Target, an antibiotic biosynthesis monooxygenase from Candidatus Aeolococcus gillhamiae: MAVAFLFEAEGADGSQYDEVMRGIGRAELDSDTPEGIISHIAGPTATGWRVVDVWESEEQAGRFYGSESFQKAASILPAMQQHSWQLHRLETYKAVRATGA

Starting antibody Fv: VH: QVQLVESGPEMRKPGESLKISCKTSGYSFTDHMIAWVRQLPGKGLQWMGIIDPDDGYTRYHPSVQGHVTMSTDSSLTTAYLQWSSLKASDTGIYYCARVIHDNGFIYYFDSWGQGTLVTVSS VL: DIQLTQSPDSLAVSLGERATINCKSSQSLSNSFSGKYFLAWYQHKSGQPPKLLFFWASKRYSGVSDRFSGSGSGTDFTLTIDNLQAEDVALYYCQHIQFFKYNFGQGTKLEIK

In silico complex, binder last:
Amino acid sequence: MAVAFLFEAEGADGSQYDEVMRGIGRAELDSDTPEGIISHIAGPTATGWRVVDVWESEEQAGRFYGSESFQKAASILPAMQQHSWQLHRLETYKAVRATGA
Amino acid sequence: QVQLVESGPEMRKPGESLKISCKTSGYSFTDHMIAWVRQLPGKGLQWMGIIDPDDGYTRYHPSVQGHVTMSTDSSLTTAYLQWSSLKASDTGIYYCARVIHDNGFIYYFDSWGQGTLVTVSS
Amino acid sequence: DIQLTQSPDSLAVSLGERATINCKSSQSLSNSFSGKYFLAWYQHKSGQPPKLLFFWASKRYSGVSDRFSGSGSGTDFTLTIDNLQAEDVALYYCQHIQFFKYNFGQGTKLEIK
């Protein structure tokens, strides 16, 4: 069952996000993509930073988020709030890959 | 059987240096991080920092950042906590603990050393 | 940092009765969908190292007596000890554990009445 994860970190910014992505080998588009990830969306909020990940399964998400490489990379962030939910419907119409390019 | 054996009690004066140790056995030393936790007089347990023996990664609690240094020696399967200049306020008990990653988003401390009493007084 | 406040600071309970220790966090420790909470419980007996009791708030660590139970959600968590035994005299701590954040509550001292 596909699952979505929302992460929010108050006070975090894009440079911290970029450092996390470098720490897990994902500084470049499609580099070192975790097994089972479907979608990754990241951007600023009024007070911090937000990420939405969509996974094929909660098990695959758990293996990635619980990995030491992710945990160490993410340790530079402020405390995060997280939420997850089972997807009722997932549709992808067009694959767009953008990091300011 | 997993064991963490800490060095014995220490008595020092303010301004002196000290290095205490946490000798591990019963597991592969580089597979798990080591946490340091202190208990100051009249206080509860307070997290100080973690160190990964595999790659040297460290993270310190802000209250001790710059005051203590953590290190490891993988050939001796030993973690160290070190002060270059002790303060009287450093008096307390210092524990090391093995950090376990459980599947998911969580680390926890499953095995602990007995604690090292550090007394700093004139 | 997330603050954890335990209550009471100390309690005395008769042998064979139930002890209840509360831990309240300054912000939610939940992933509300997964039912998993970023909270652990430890027992610290005099003259011994601390021992892990529960993680994920309610998941019993191996070897911990079934007289102990952990429960709660969101910001409010409880450690319960049924049929209290003399060996249960200790300090008890809750701990927030997420992304290399490891803050402890102030501790609760449990004694036999």

The site spans a helical stretch of the target, from Glu58 to Ile76, and neighbouring strands carrying Val3, Phe5 and Gln81 to Gln86. The heavy chain mainly meets the helical part, where heavy Asp52 and Asp55 form salt bridges with target Lys72. Light CDR-L3 lies around target Gln71, and CDR-L1 reaches the strands.

Binder residues are marked heavy or light, and unmarked residues belong to the target. Numbering runs sequentially along each chain. All structures and binding outcomes here are computed, and none has been measured.

## Trial 1: heavy 107

Does the heavy Y107F variant bind more tightly than the starting design, the first baseline?

Result: No, predicted binding is essentially unchanged. In CDR-H3, heavy Tyr107 rests against Glu68 and Gln71, while phenylalanine keeps only Gln71. The hydroxyl seems to add little here, and the baseline stays.

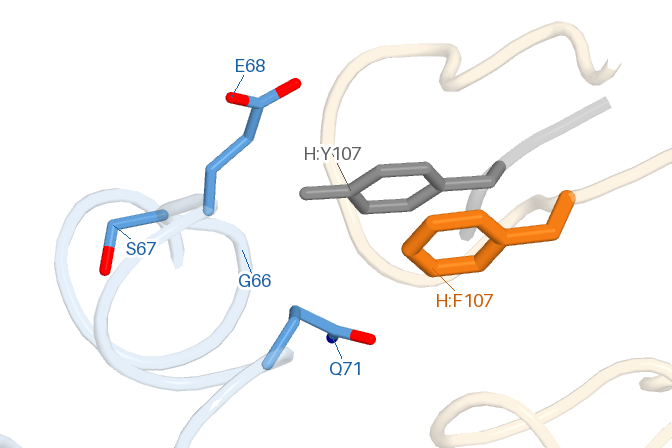
Heavy Y107F, with the old side chain gray, the new one orange, and target Gly66, Ser67, Glu68 and Gln71 blue. In every panel, a dashed line is a polar contact in that particular model; the text follows the consensus of the predictions, so the two can differ.

## Trial 2: heavy 104 and 105, light 31

How do heavy G104E, heavy F105S and light N31Y together change affinity?

Result: They are predicted to raise it. Heavy Ser105 trades ring contacts with Phe5 and Tyr65 for a hydrogen bond to the Gly66 backbone, while heavy Glu104 only grazes the target. Light Tyr31 bonds through its backbone to Gln82, where asparagine bonded to Ser84.

Nearby, light Ser32 and Ser34 gain hydrogen bonds to Glu58, and light Ser32 meets Phe5. CDR-L1 may be better seated, though no single replacement can take the credit. All three enter the baseline.

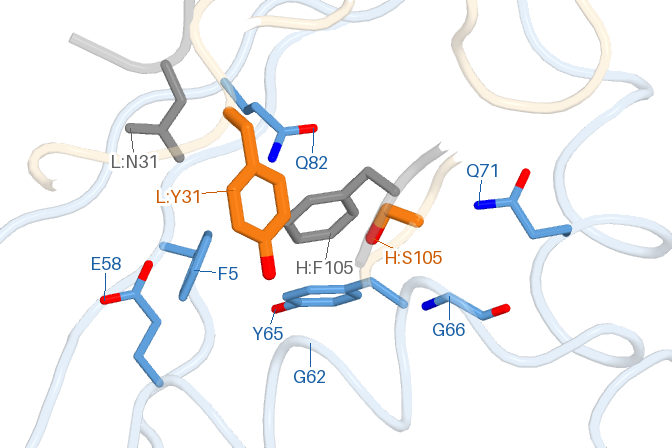
Heavy F105S and light N31Y with target residues including Phe5, Glu58, Tyr65, Gly66 and Gln82.

## Trial 3: heavy 105, light 31 and 100

Where does a variant with heavy S105F, light Y31N and light F100Y land relative to the baseline?

Result: Below it in predicted binding. The two reversions restore a ring against Tyr65, but the bonds from heavy Ser105 to Gly66 and light Ser32 to Glu58 disappear. Light Tyr100 touches the same residues as phenylalanine, which points toward the reversions without proving them responsible.

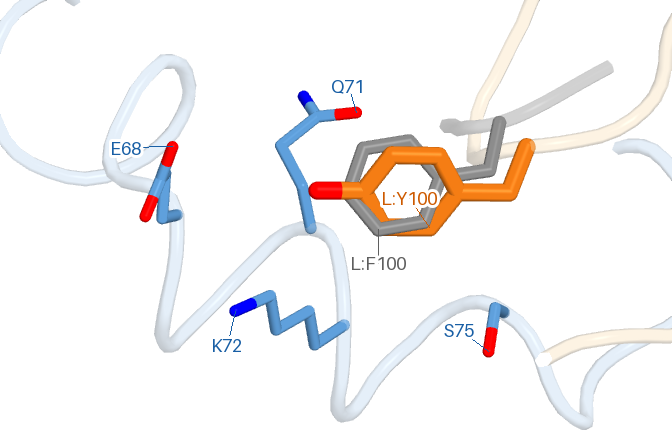
Light F100Y beside target Glu68, Gln71, Lys72 and Ser75.

## Trial 4: light 34

Could light S34A strengthen binding?

Result: No, it is expected to reduce binding. Light Ser34 hydrogen-bonds to Glu58, whereas alanine, lacking the hydroxyl, hardly reaches it. No other contact changes, so this bond to the acidic residue probably matters.

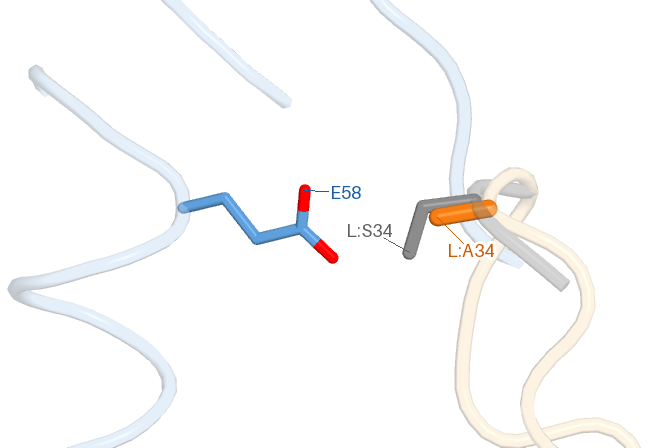
Light S34A beside target Glu58.

## Trial 5: heavy 57, light 33

Does the variant with heavy Y57E and light F33N bind more tightly than the baseline?

Result: No; predicted binding is far weaker, and the variant cannot be placed reliably on the target. In the baseline, heavy Tyr57 lies against Lys72 and bonds to Ser75, while light Phe33 covers Val3, Ser84, Trp85 and Gln86. Swapping both rings for smaller polar groups plausibly removes important packing.

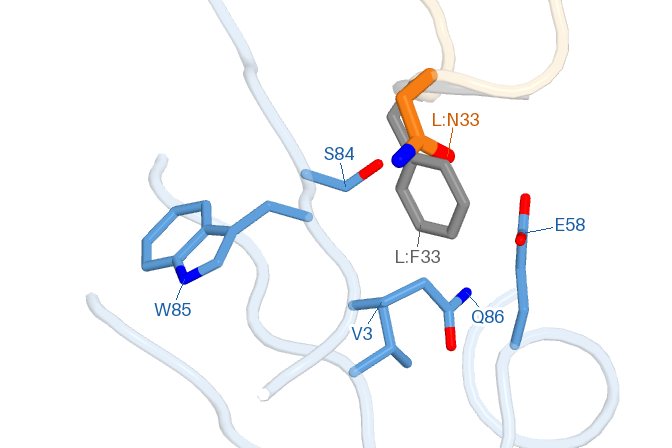
Light F33N with target Val3, Glu58, Ser84, Trp85 and Gln86.

## Trial 6: heavy 105, light 100

What do heavy S105F and light F100Q do to affinity?

Result: They lower the computed affinity. Heavy Phe105 merely brushes Gly66, to which serine bonded. Light Gln100 keeps Lys72 and Ser75 but gives up Gln71, and light Phe38 comes away from Gln82. Either replacement could be responsible.

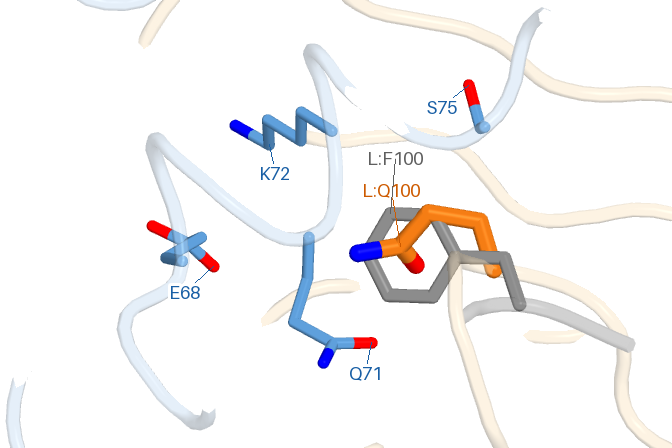
Light F100Q near target Glu68, Gln71, Lys72 and Ser75.

## Trial 7: heavy 55, light 38

Where do heavy D55Y and light F38Y leave the design relative to the baseline?

Result: Far below it in the prediction, with no dependable bound structure. Tyrosine cannot reproduce the salt bridge from heavy Asp55 to Lys72, and light 38 gains a hydroxyl on a ring that lay against Gln82. The lost charge pair is a plausible cause, but it is not tested alone.

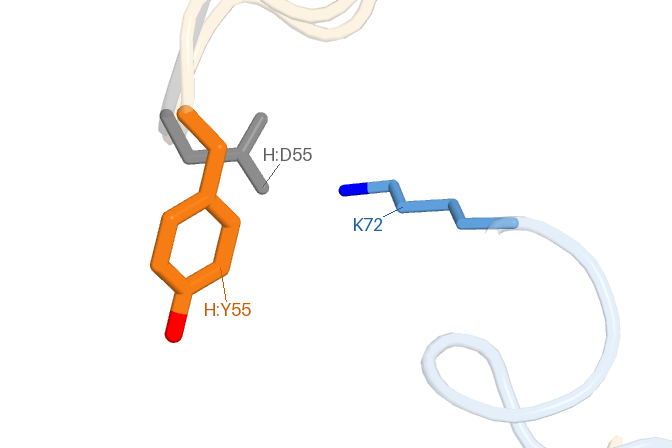
Heavy D55Y near target Lys72, with the variant laid onto the earlier design's pose.

## Trial 8: heavy 107

Could heavy Y107E boost binding?

Result: No, modelled binding stays level. Glutamate only skims Gln71, where tyrosine packed, and light Phe99 loses its backbone bond to that residue. With phenylalanine also tolerated, heavy 107 appears permissive in this setting. The baseline keeps tyrosine.

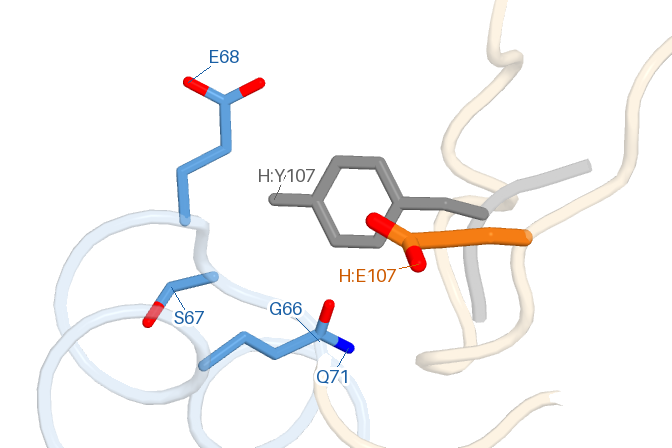
Heavy Y107E beside target Gly66, Ser67, Glu68 and Gln71.

## Trial 9: heavy 57

Does the heavy Y57F variant hold the target more tightly than the baseline?

Result: Yes, it is predicted to bind more tightly. This CDR-H2 ring stays against Lys72 but loses its hydrogen bond to Ser75, and the backbone bond from light Phe99 to Gln71 also goes. The hydroxyl appears dispensable, although the contacts do not explain the gain. Heavy Phe57 joins the baseline.

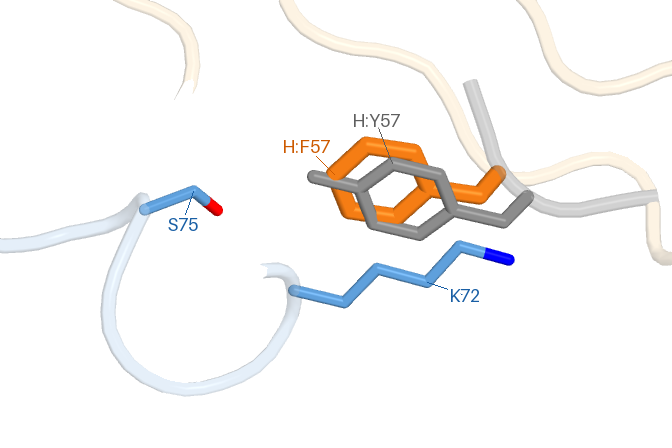
Heavy Y57F with target Lys72 and Ser75.

## Trial 10: light 31

How does light Y31F change affinity?

Result: It is predicted to lower it. Phenylalanine packs against Phe7 and Gln82 but lacks tyrosine's backbone bond to Gln82. Light Phe33 also loses its backbone bond to Ser84, and light Ser32 leaves Phe5. Since backbone bonds do not use the hydroxyl, its removal may act by shifting the loop.

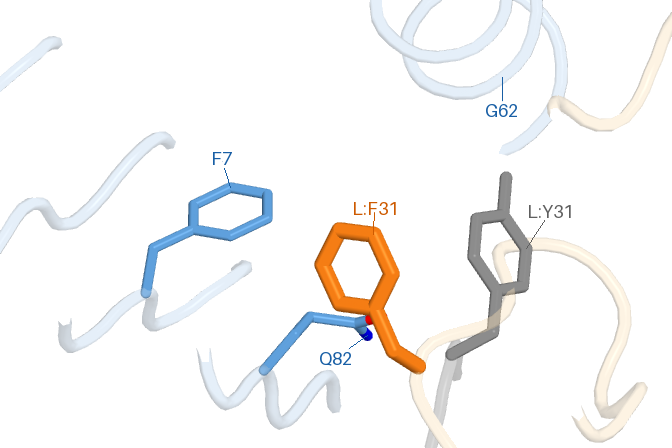
Light Y31F among target Phe7, Gly62 and Gln82.

## Trial 11: heavy 57

Where does the heavy F57L variant land relative to the baseline?

Result: Below it in computed binding. Leucine still touches Lys72, and heavy Arg59 merely changes how it bonds to Ser75. The contacts say little, but a flat ring may cover lysine's hydrocarbon stem better than a branched side chain does.

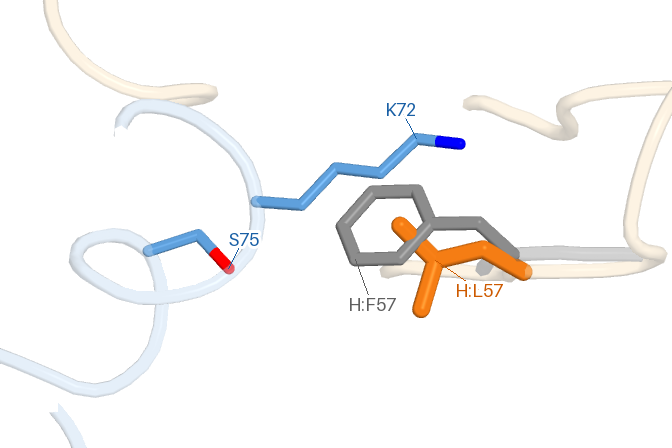
Heavy F57L beside target Lys72 and Ser75.

## Trial 12: light 31 and 99

Could light Y31Q with light F99A improve binding?

Result: No, the pair sharply reduces predicted binding. Light Phe99 sits against Phe70, Gln71 and Met80, a largely hydrophobic patch that alanine is too small to cover. Light Gln31 loses the backbone bond to Gln82, and light Ser32 releases Phe5 and Glu58. Both loops suffer, so the cost may be shared.

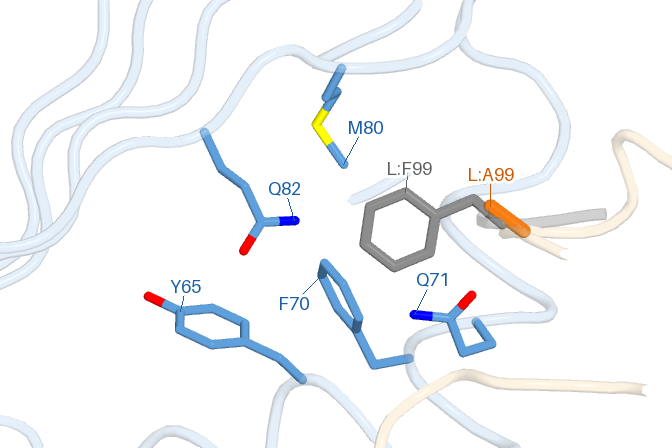
Light F99A with target Tyr65, Phe70, Gln71, Met80 and Gln82.

## Trial 13: light 28

Does the light S28V variant bind more tightly than the baseline?

Result: No; modelled binding is much weaker. Light Ser28 bonds through its backbone to Gln81, while valine makes no lasting contact. The bonds from light Gln27 to Met80 and light Ser34 to Glu58 vanish too. Valine branches close to the backbone and may distort CDR-L1.

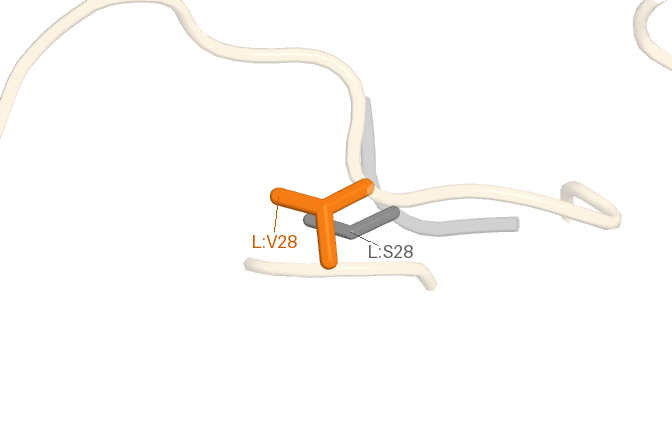
Light S28V, with the old binder laid onto the new pose and no target residue near enough to draw.

## Trial 14: light 33

How does light F33L affect affinity?

Result: It is expected to lower it. Leucine retains Val3 and Ser84 through Gln86, and exchanges packing against Glu58 for a backbone bond. However, light Gln27, Ser32 and Ser34 lose contacts with target Met80, Phe5 and Glu58, respectively. The larger ring may help position the whole loop.

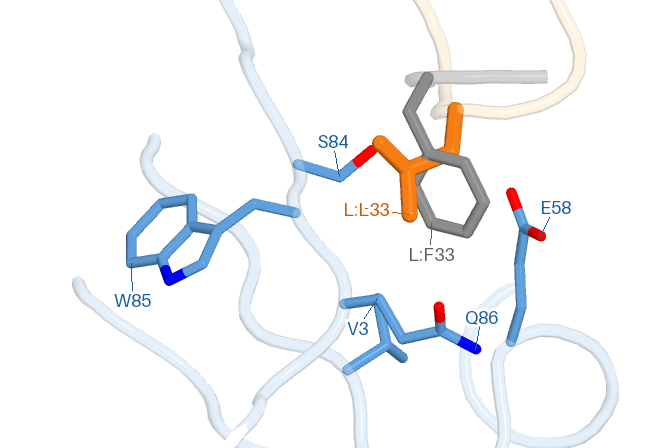
Light F33L among target Val3, Glu58, Ser84, Trp85 and Gln86.

## Trial 15: heavy 104, light 38

Where does a variant with heavy E104W and light F38W stand against the baseline?

Result: Below it in predicted affinity. Heavy 104 remains peripheral, grazing Glu59 instead of Gly66. Light Trp38 loses phenylalanine's packing against Gln82, and light Gln98 loses its bond to the same residue. Extra bulk may fit poorly there, though the two replacements are not separated.

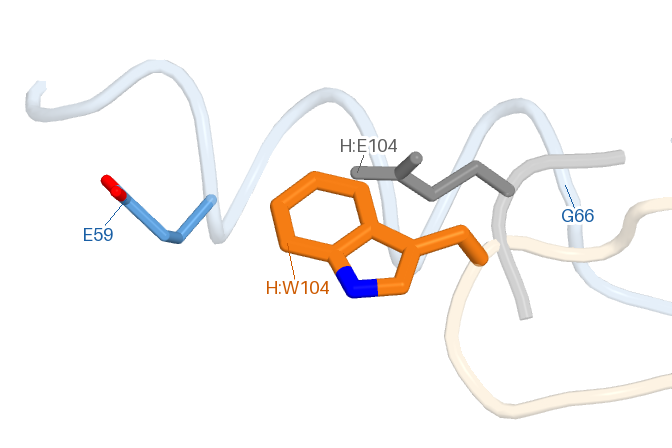
Heavy E104W near target Glu59 and Gly66.

## Trial 16: heavy 103, light 100

Could heavy N103D with light F100L boost binding?

Result: Yes, the pair boosts predicted binding. Heavy 103 scarcely meets the target before or after, and light Leu100 keeps Gln71 and Lys72 while leaving Ser75. Heavy Ser105 gains packing against Tyr65, and heavy Tyr107 takes over from heavy His101 in bonding to the Gly66 backbone. CDR-H3 may settle better through either replacement. Both enter the baseline.

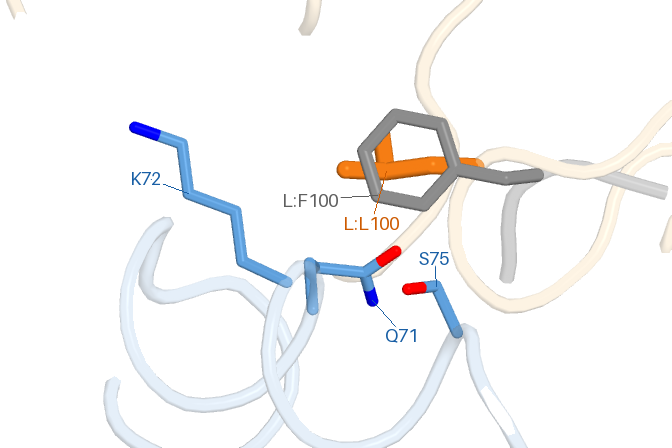
Light F100L beside target Gln71, Lys72 and Ser75.

## Trial 17: heavy 103, light 28 and 31

Do heavy D103P, light S28Y and light Y31F give tighter binding than the baseline?

Result: No; computed binding is far weaker. Heavy Pro103 loses a faint contact with Gly62, and heavy Ser105 and Tyr107 both lose their bonds to Gly66, perhaps because proline constrains the loop. Light Tyr28 brushes Gln82 instead of Gln81, and the light 31 ring moves from Phe5 to Tyr65. Both light positions were sensitive earlier, so proline need not be the only cause.

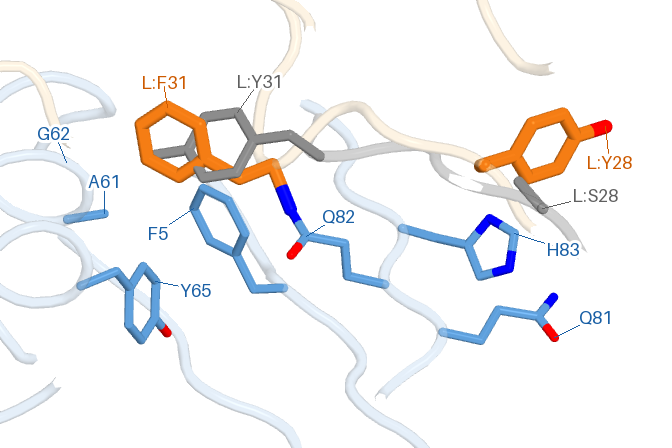
Light Y31F and S28Y with target residues including Phe5, Tyr65, Gln81 and Gln82.

## Trial 18: light 100

How does light L100V change affinity?

Result: It is predicted to lower it greatly. The shorter valine keeps Gln71 but touches Ser75 in place of Lys72. Despite some new contacts elsewhere, heavy Ser105 stops packing against Tyr65 and light Tyr31 leaves Phe5. Leucine's reach may help seat both chains.

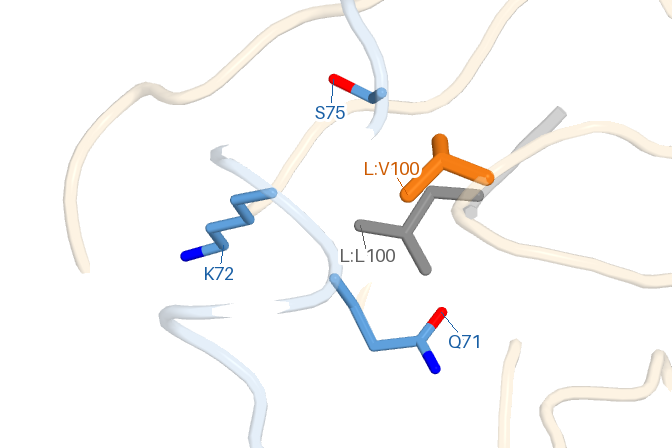
Light L100V with target Gln71, Lys72 and Ser75.

## The resulting design

The best design comes from trial 16 and is predicted to bind far better than the start. It carries heavy Y57F, N103D, G104E and F105S, with light N31Y and F100L.

Its sequence: VH: QVQLVESGPEMRKPGESLKISCKTSGYSFTDHMIAWVRQLPGKGLQWMGIIDPDDGFTRYHPSVQGHVTMSTDSSLTTAYLQWSSLKASDTGIYYCARVIHDDESIYYFDSWGQGTLVTVSS VL: DIQLTQSPDSLAVSLGERATINCKSSQSLSYSFSGKYFLAWYQHKSGQPPKLLFFWASKRYSGVSDRFSGSGSGTDFTLTIDNLQAEDVALYYCQHIQFLKYNFGQGTKLEIK

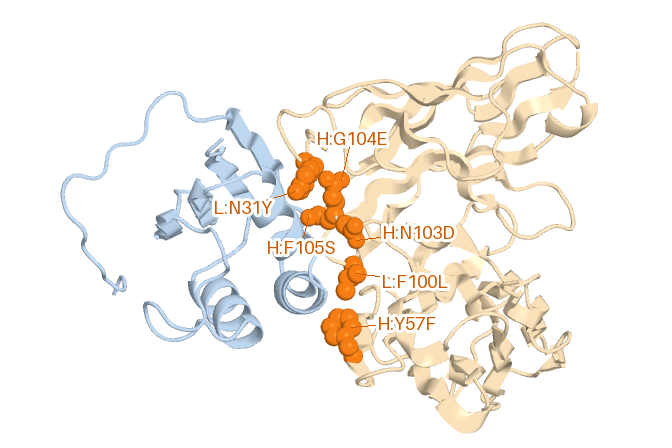
The whole final complex, with the target pale blue, the binder pale orange and side chains that differ from the start as orange spheres.

## What this target wants

Along the strands and at Glu58, the predictions favor a precisely seated CDR-L1: serine at light 28, tyrosine at light 31, phenylalanine at light 33, and small hydrogen-bond donors at light 32 and 34. Even conservative replacements in this loop cost predicted affinity.

Around Lys72, they favor phenylalanine at heavy 57 over tyrosine or leucine, alongside the salt bridges from heavy Asp52 and Asp55. Leucine suits light 100 much better than valine. Combined replacements suggest, less firmly, keeping heavy Ser105 against Tyr65 and Gly66, light Phe99 on Phe70 and Met80, and light Phe38 on Gln82. Heavy 107 appears tolerant where tested.

The clearest things to avoid are valine at light 28 or 100 and removal of the hydroxyl at light 31 or 34. The predictions also caution against swapping the rings at heavy 57, light 33 or light 99 for small or polar groups, and against removing the charge at heavy 55.